Side-chain swaps in a minibinder against a plasmid stabilization protein

The surface covered by the binder combined nonpolar and charged side chains from the target's helices with a proline-rich loop and the strand that follows it. The target was a plasmid stabilization system protein from Caulobacterales, possibly a single domain of it, and the binder was a helical protein of 71 residues. All structures and binding effects described here were computed, and none was measured.

Target sequence: MMAATHFIAGDSPRAARKFQATIRALLARIGDFPNMGVERPDLVRSPFRVSTVQGFPYLAIYHPSPMPPRIARILHGTQDLATILQSLP

Starting binder sequence: SNLSTPERIFLARVYLDILKDYVKKGRKYQAREYYEFIRELAEEAYKTATPEQRKEIEEILREAEEAMKKL

Co-folded model of the target and the binder:
Amino acid sequence: MMAATHFIAGDSPRAARKFQATIRALLARIGDFPNMGVERPDLVRSPFRVSTVQGFPYLAIYHPSPMPPRIARILHGTQDLATILQSLP
Amino acid sequence: SNLSTPERIFLARVYLDILKDYVKKGRKYQAREYYEFIRELAEEAYKTATPEQRKEIEEILREAEEAMKKL
């Protein structure tokens, strides 16, 4: 509960619960379909992939090769994505 | 690293829900893969956890262990 609230920059418990449910569905789909996200070479080096978080202004950046795929970042779309993503290992 | 301690705990809790669903469905291989990742997240988070976060991590691990016993 607290971790879900920490991810959302608002204080809405309803929004936090919806965010958590949305992430759960996304991670389950990524686990079933590791390559469903898109490569964005303008943002992040190969083989990282990018998926949108439906209904929220967030992106999930993940490495598709491990099982389950490893989430590297969940970023708000208003951040300086190029600078942040260039610092990934 | 790239994920903060609260983010690791959040992800571990989300993956725990997915693990429980695979256990309910009898999907032993998938359950084991998710269990291993939950342990990785929890162990890494524990290194920098506050006492309150440590209690949350321990509960996540206990629930994961209990779920695995049902396989």
């Amino acid at each position: 509960m607290m971790a879900a609230t920490h991810f959302i920059a608002g204080d809405s418990p309803r929004a936090a619960r919806k965010f958590q449910a949305t992430i759960r569905a996304l991670l389950a789909r990524i686990g079933d379909f590791p390559n469903m996200g898109v490569e964005r070479p303008d943002l992040v080096r190969s083989p990282f992939r990018v998926s949108t978080v439906q209904g929220f202004p967030y992106l999930a950046i993940y490495h598709p090769s491990p099982m389950p795929p490893r989430i590297a970042r969940i970023l708000h779309g208003t951040q300086d994505l190029a600078t942040i993503l260039q610092s990934l290992p | 690293s790239n994920l903060s301690t609260p983010e690791r705990i959040f992800l571990a809790r989300v993956y725990l829900d997915i693990l429980k669903d695979y256990v309910k469905k009898g999907r032993k291989y998938q359950a084991r893969e998710y269990y291993e990742f939950i342990r990785e997240l929890a162990e890494e988070a524990y290194k920098t956890a506050t006492p309150e976060q440590r209690k949350e991590i321990e509960e996540i691990l206990r629930e994961a262990e209990e779920a695995m016993k049902k396989l």

Each step applied one or two swaps to the incumbent, the best design up to that point, and the variant was compared with it.

Step 1 combined E7D/F10Y in the binder's first helix. Glu7 had rested against the target's Phe7, while Phe10 lay among target residues Ala3, Ala4, Phe7, Phe19, Gln20 and Ile23. Predicted affinity fell, and the starting design remained the incumbent. The variant could not be placed reliably. A tyrosine hydroxyl may have been costly to bury in that largely nonpolar pocket, but the shortened acid could also have contributed.

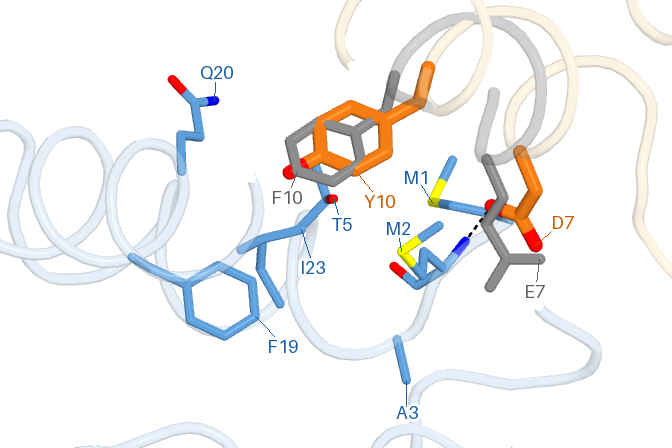
E7D/F10Y near target residues including Ala3, Phe19, Gln20 and Ile23, with old side chains in gray, new ones in orange and target residues in blue. Throughout, dashed lines are the polar contacts of just the one model drawn; the text follows the consensus of the predictions, so the two can differ.

Step 2, Y15F/F37Y, removed a hydroxyl from the first helix and added one to the second. Tyr15 had touched the target's Leu27 and Pro68, and Phe37 its Pro68 and Arg70. This variant came out far behind in the prediction. With no trustworthy model of the complex, the loss could not be assigned to either swap, although it suggested that keeping both rings was not enough.

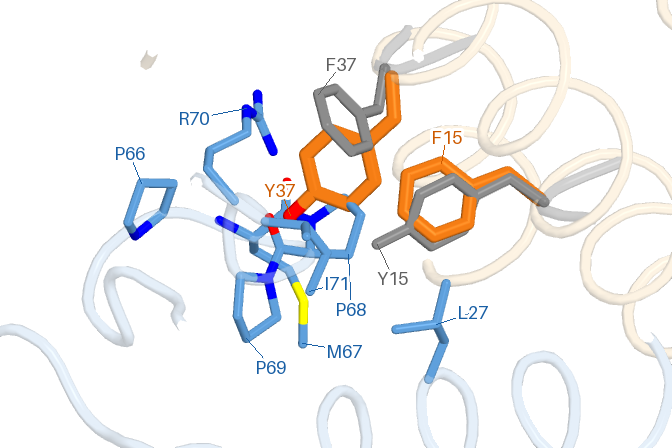
Y15F/F37Y laid onto the incumbent's pose, beside target Leu27 and the loop from Pro66 to Ile71.

Step 3 made the single swap I18E in the first helix, where isoleucine had contacted the target's Arg24, Leu27 and Ala28. The result was inferior by the score, and its binding geometry was uncertain. Glutamate can pair with arginine, but it probably made a poor substitute for a branched hydrocarbon against the target's leucine.

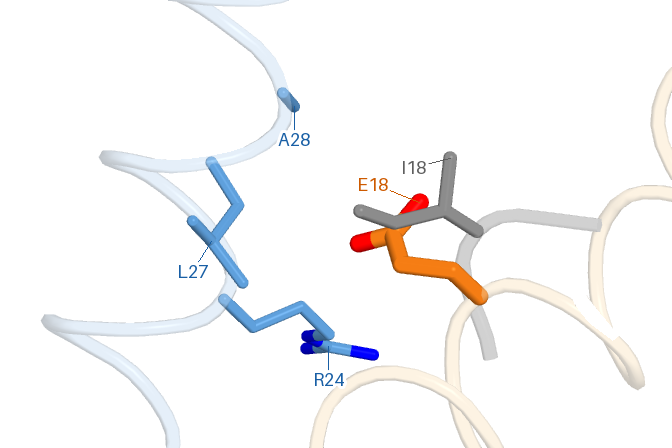
I18E with target residues Arg24, Leu27 and Ala28.

In step 4, E7F/F37K altered both helices. The binder's Glu7 had lain against target Phe7, and its Phe37 against target Pro68 and Arg70. Predicted affinity fell sharply, and no dependable arrangement emerged. Lysine plausibly gave up ring packing against the proline while bringing a positive charge near the arginine, though the effect of the new phenylalanine could not be separated out.

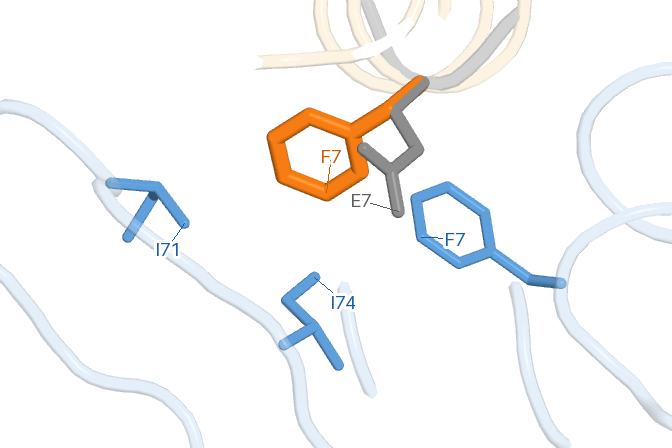
E7F laid onto the incumbent's pose, with target Phe7, Ile71 and Ile74.

Step 5 introduced E7W/D17E along the first helix. Glu7 had touched the target's Phe7, and Asp17 had formed a salt bridge with its Arg24. The pair came out behind in the prediction, without a well-defined complex. The bulky indole may have been hard to accommodate, or the longer acid may have met the arginine at a less favorable angle.

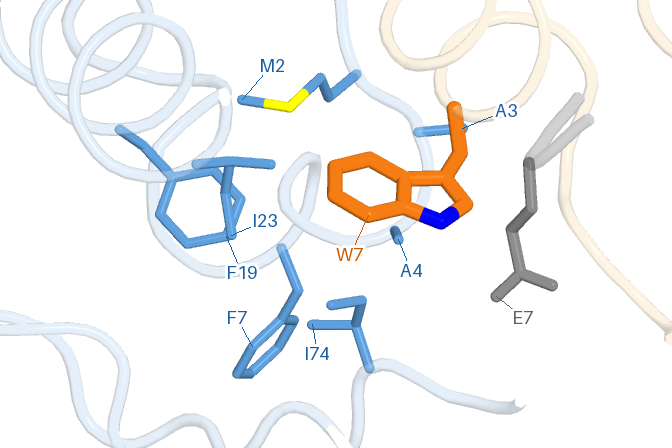
E7W among target residues including Phe7, Phe19, Ile23 and Ile74.

Step 6, F10I/F37K, replaced two aromatic residues. Phe10 had occupied the pocket around the target's Phe19 and Ile23, and Phe37 had covered its Pro68 and Arg70. The variant was inferior by the score. Its placement was unresolved, but removing a broad nonpolar face from each helix could have loosened two parts of the interface at once.

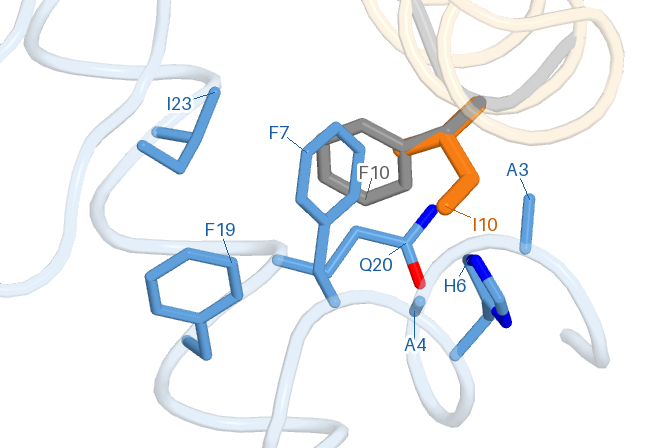
F10I laid onto the incumbent's pose, near target residues including Phe7, Phe19, Gln20 and Ile23.

Step 7 tested E40L in the second helix, where Glu40 had made a salt bridge to the target's Arg70. Predicted affinity fell. The model was too uncertain to show what leucine touched, but an uncharged side chain could not have preserved the ion pair, which made its loss the likely cause.

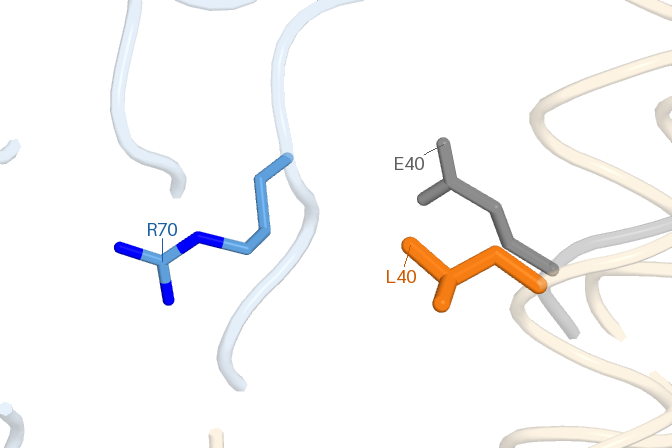
E40L beside the target's Arg70.

Step 8 was Y15W. The binder's tyrosine had spanned the space between Leu27 on a target helix and Pro68 on the target loop. Tryptophan came out behind in the prediction and yielded no convincing pose. Its larger ring system may have fitted that space poorly, and it could not have offered a polar group in the same place as tyrosine.

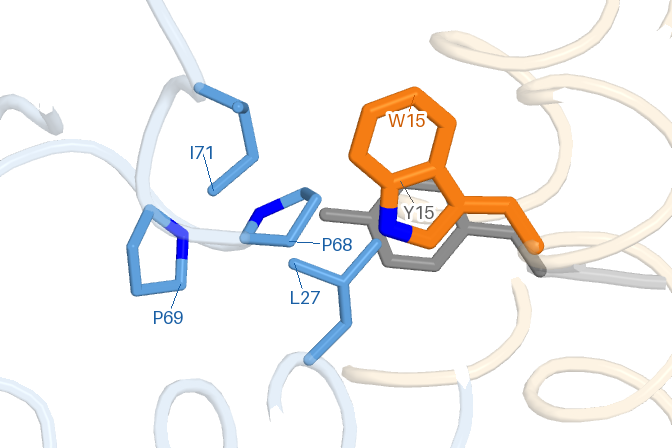
Y15W with target Leu27, Pro68, Pro69 and Ile71.

Step 9 applied F10M alone, exchanging the ring that had sat against target Phe7, Phe19, Ile23 and their neighbors for a flexible chain. Methionine was inferior by the score, and its contacts could not be established. Since both residues are hydrophobic, the comparison suggested that the pocket favored the size and flat shape of phenylalanine as well as its nonpolar character.

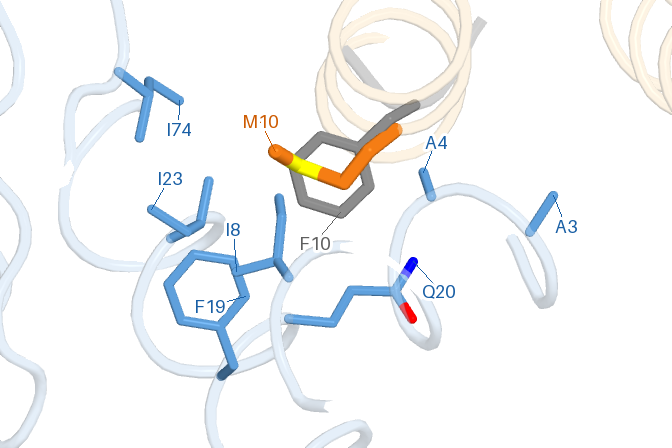
F10M near target residues including Phe19, Gln20, Ile23 and Ile74.

In step 10 the swaps were F10I/E33I. Phe10 had filled the same pocket, and Glu33, on the binder's second helix, had leaned on the target's Met67. Predicted affinity fell, leaving no reliable structure to inspect. Isoleucine could in principle suit a methionine neighbor, but any such benefit apparently failed to offset the loss of the ring.

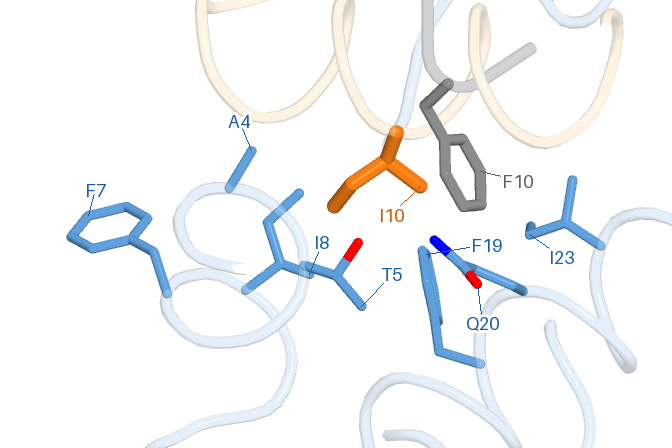
F10I with target residues including Phe7, Ile8, Phe19 and Ile23.

Step 11 brought in L3W/E7G. Leu3, in the binder's opening loop, had touched Ala72 on the target strand, and Glu7 had touched the target's Phe7. The variant came out behind in the prediction and lacked a settled binding mode. Glycine tends to destabilize helices, and tryptophan might have crowded the strand, so either swap could have been responsible.

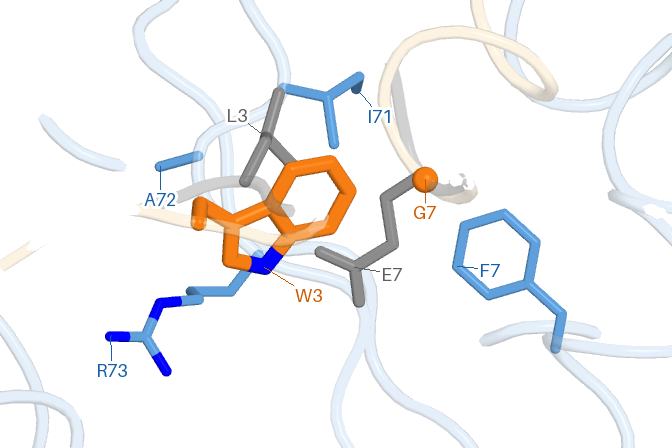
L3W/E7G laid onto the incumbent's pose, with target Phe7, Ile71, Ala72 and Arg73.

Step 12, F10T/V14A, placed smaller residues on successive turns of the first helix. Phe10 had reached into the pocket by target Phe19, while Val14 had met target Ile23 and Arg24. This design was inferior by the score, so the starting sequence was still the incumbent. No firm contacts could be read from the model, but both swaps probably left nonpolar surface uncovered.

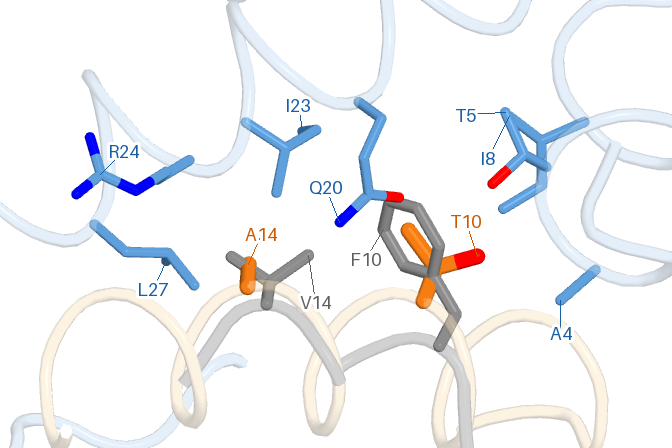
F10T/V14A near target residues including Gln20, Ile23, Arg24 and Leu27.

Step 13 combined P6S/F37Y. Pro6, near the start of the first helix, had contacted the target's His6, and Phe37 had rested on its Pro68 and Arg70. Predicted affinity rose greatly, and the variant became the incumbent, carrying both swaps forward. Ser6 now touched target Ala4, while Tyr37 retained the ring contacts and added a hydrogen bond to the backbone of target Pro68.

The binder also shifted. Its Phe10 and Leu11 reached target Ile74 and its Val14 reached target Gln20, whereas its Tyr15 left target Pro68 and its Asp17 lost the salt bridge to target Arg24. The new hydrogen bond and the added packing on the strand were plausible sources of the gain. Neither swap was tested alone, however, and F37Y had also been part of the large loss in step 2, so the company it kept evidently mattered.

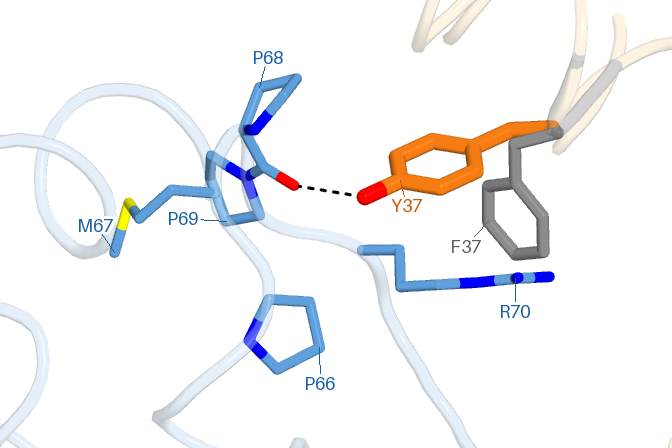
F37Y against the target loop from Pro66 to Arg70, with the old binder laid onto the new pose.

Step 14 made V14W/I18M in the new incumbent. Val14 had fitted against the target's Gln20, Ile23 and Arg24, and Ile18 against its Arg24 and Leu27. The variant was far inferior by the score and could not be positioned with confidence. Tryptophan may have been too large where the binder and target helices met, although a contribution from methionine could not be excluded.

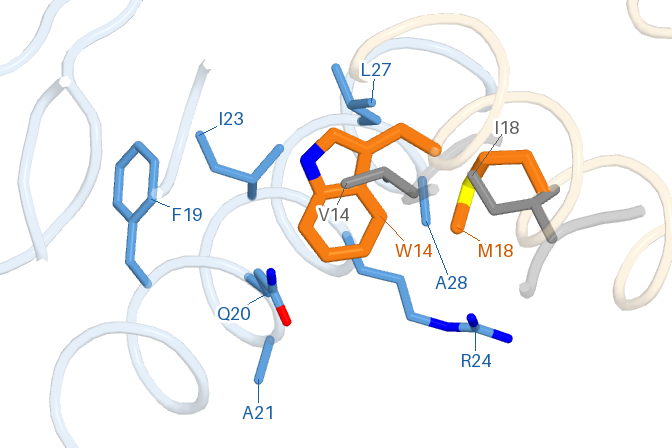
V14W/I18M facing target residues including Gln20, Ile23, Arg24 and Leu27.

Step 15 repeated I18E, this time on the design carrying P6S/F37Y, in which Ile18 touched the target's Arg24 and Leu27. Predicted affinity fell, and the swap was dropped. Glu18 formed a salt bridge with target Arg24 but no longer covered Leu27. The binder's Glu7 gained a salt bridge to target Arg73 and a hydrogen bond to the backbone of target Ile74. Meanwhile its Leu11 lost contact with target Ile71 and Ile74, and its Val14 with target Arg24. The added polar interactions apparently did not repay the lost packing, perhaps because charged groups must shed water to pair.

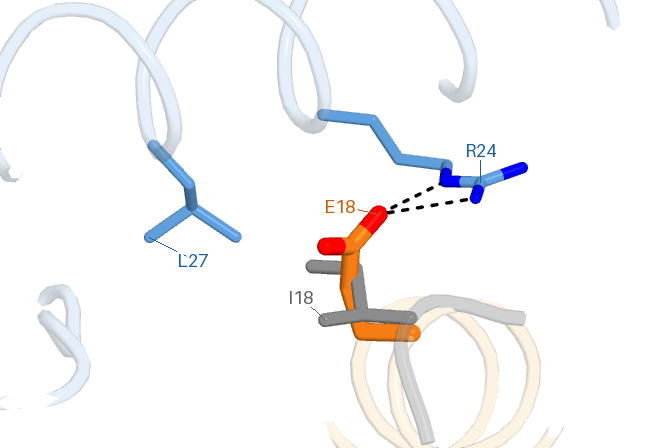
I18E with the target's Arg24 and Leu27.

Step 16 introduced L3M in the opening loop, where the incumbent's leucine lay against target Arg73. The variant came out ahead in the prediction and became the incumbent. Met3 only grazed target Ile71, Ala72 and Arg73, so its own contacts did little to explain the result. The binder's Glu7 gained a salt bridge with target Arg73, and the more flexible methionine may have helped indirectly by leaving room for that pair.

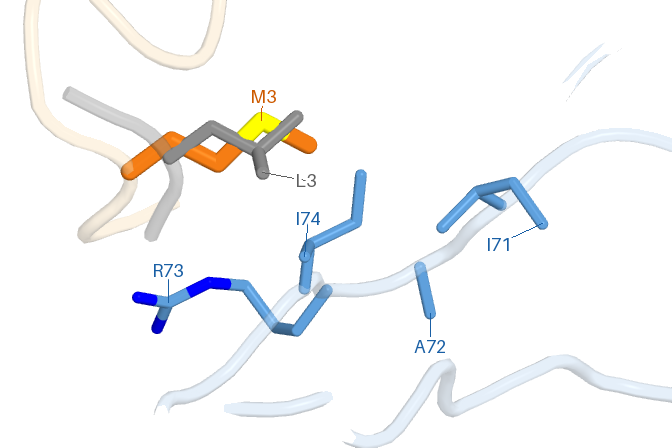
L3M beside target Ile71, Ala72, Arg73 and Ile74.

The best design of the series carried L3M/P6S/F37Y. It was far superior to the starting design by the score, and its interface was modelled with confidence.

Final binder sequence: SNMSTSERIFLARVYLDILKDYVKKGRKYQAREYYEYIRELAEEAYKTATPEQRKEIEEILREAEEAMKKL

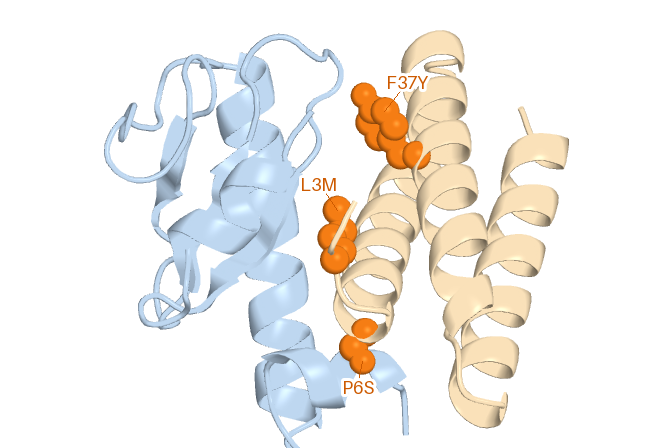
The whole final complex, with the target in pale blue, the binder in pale orange and the side chains that differ from the start as orange spheres.

Against this target, the predictions favored a nonpolar ridge along the binder's first helix. Phenylalanine at position 10 fitted among target Phe19, Gln20, Ile23 and Ile74, and leucine at 11 covered target Ile71. Compact, branched side chains at 14 and 18 followed the target helix from Gln20 to Leu27.

Along the target loop, the predictions favored tyrosines, which can pack with their rings and hydrogen-bond through their hydroxyls. In the final model, the binder's Tyr15, Tyr29, Tyr34 and Tyr37 bonded to the backbone of target Ile71, Met67, Pro69 and Pro68, respectively, although positions 29 and 34 were never varied. The Tyr15 bond offered a possible explanation for step 2, which had removed that hydroxyl. Glutamates at binder positions 7 and 40 paired with target Arg73 and Arg70, while Met3 and Ser6 seemed to play supporting roles.

The predictions disfavored methionine at binder position 10, tryptophan at 15, glutamate at 18 and leucine at 40, each tested alone. Paired swaps argued less directly against other replacements of Phe10, any of those tried for Glu7, and a much larger or smaller residue at 14. Added polar contacts were favored when the nonpolar packing around them was largely preserved.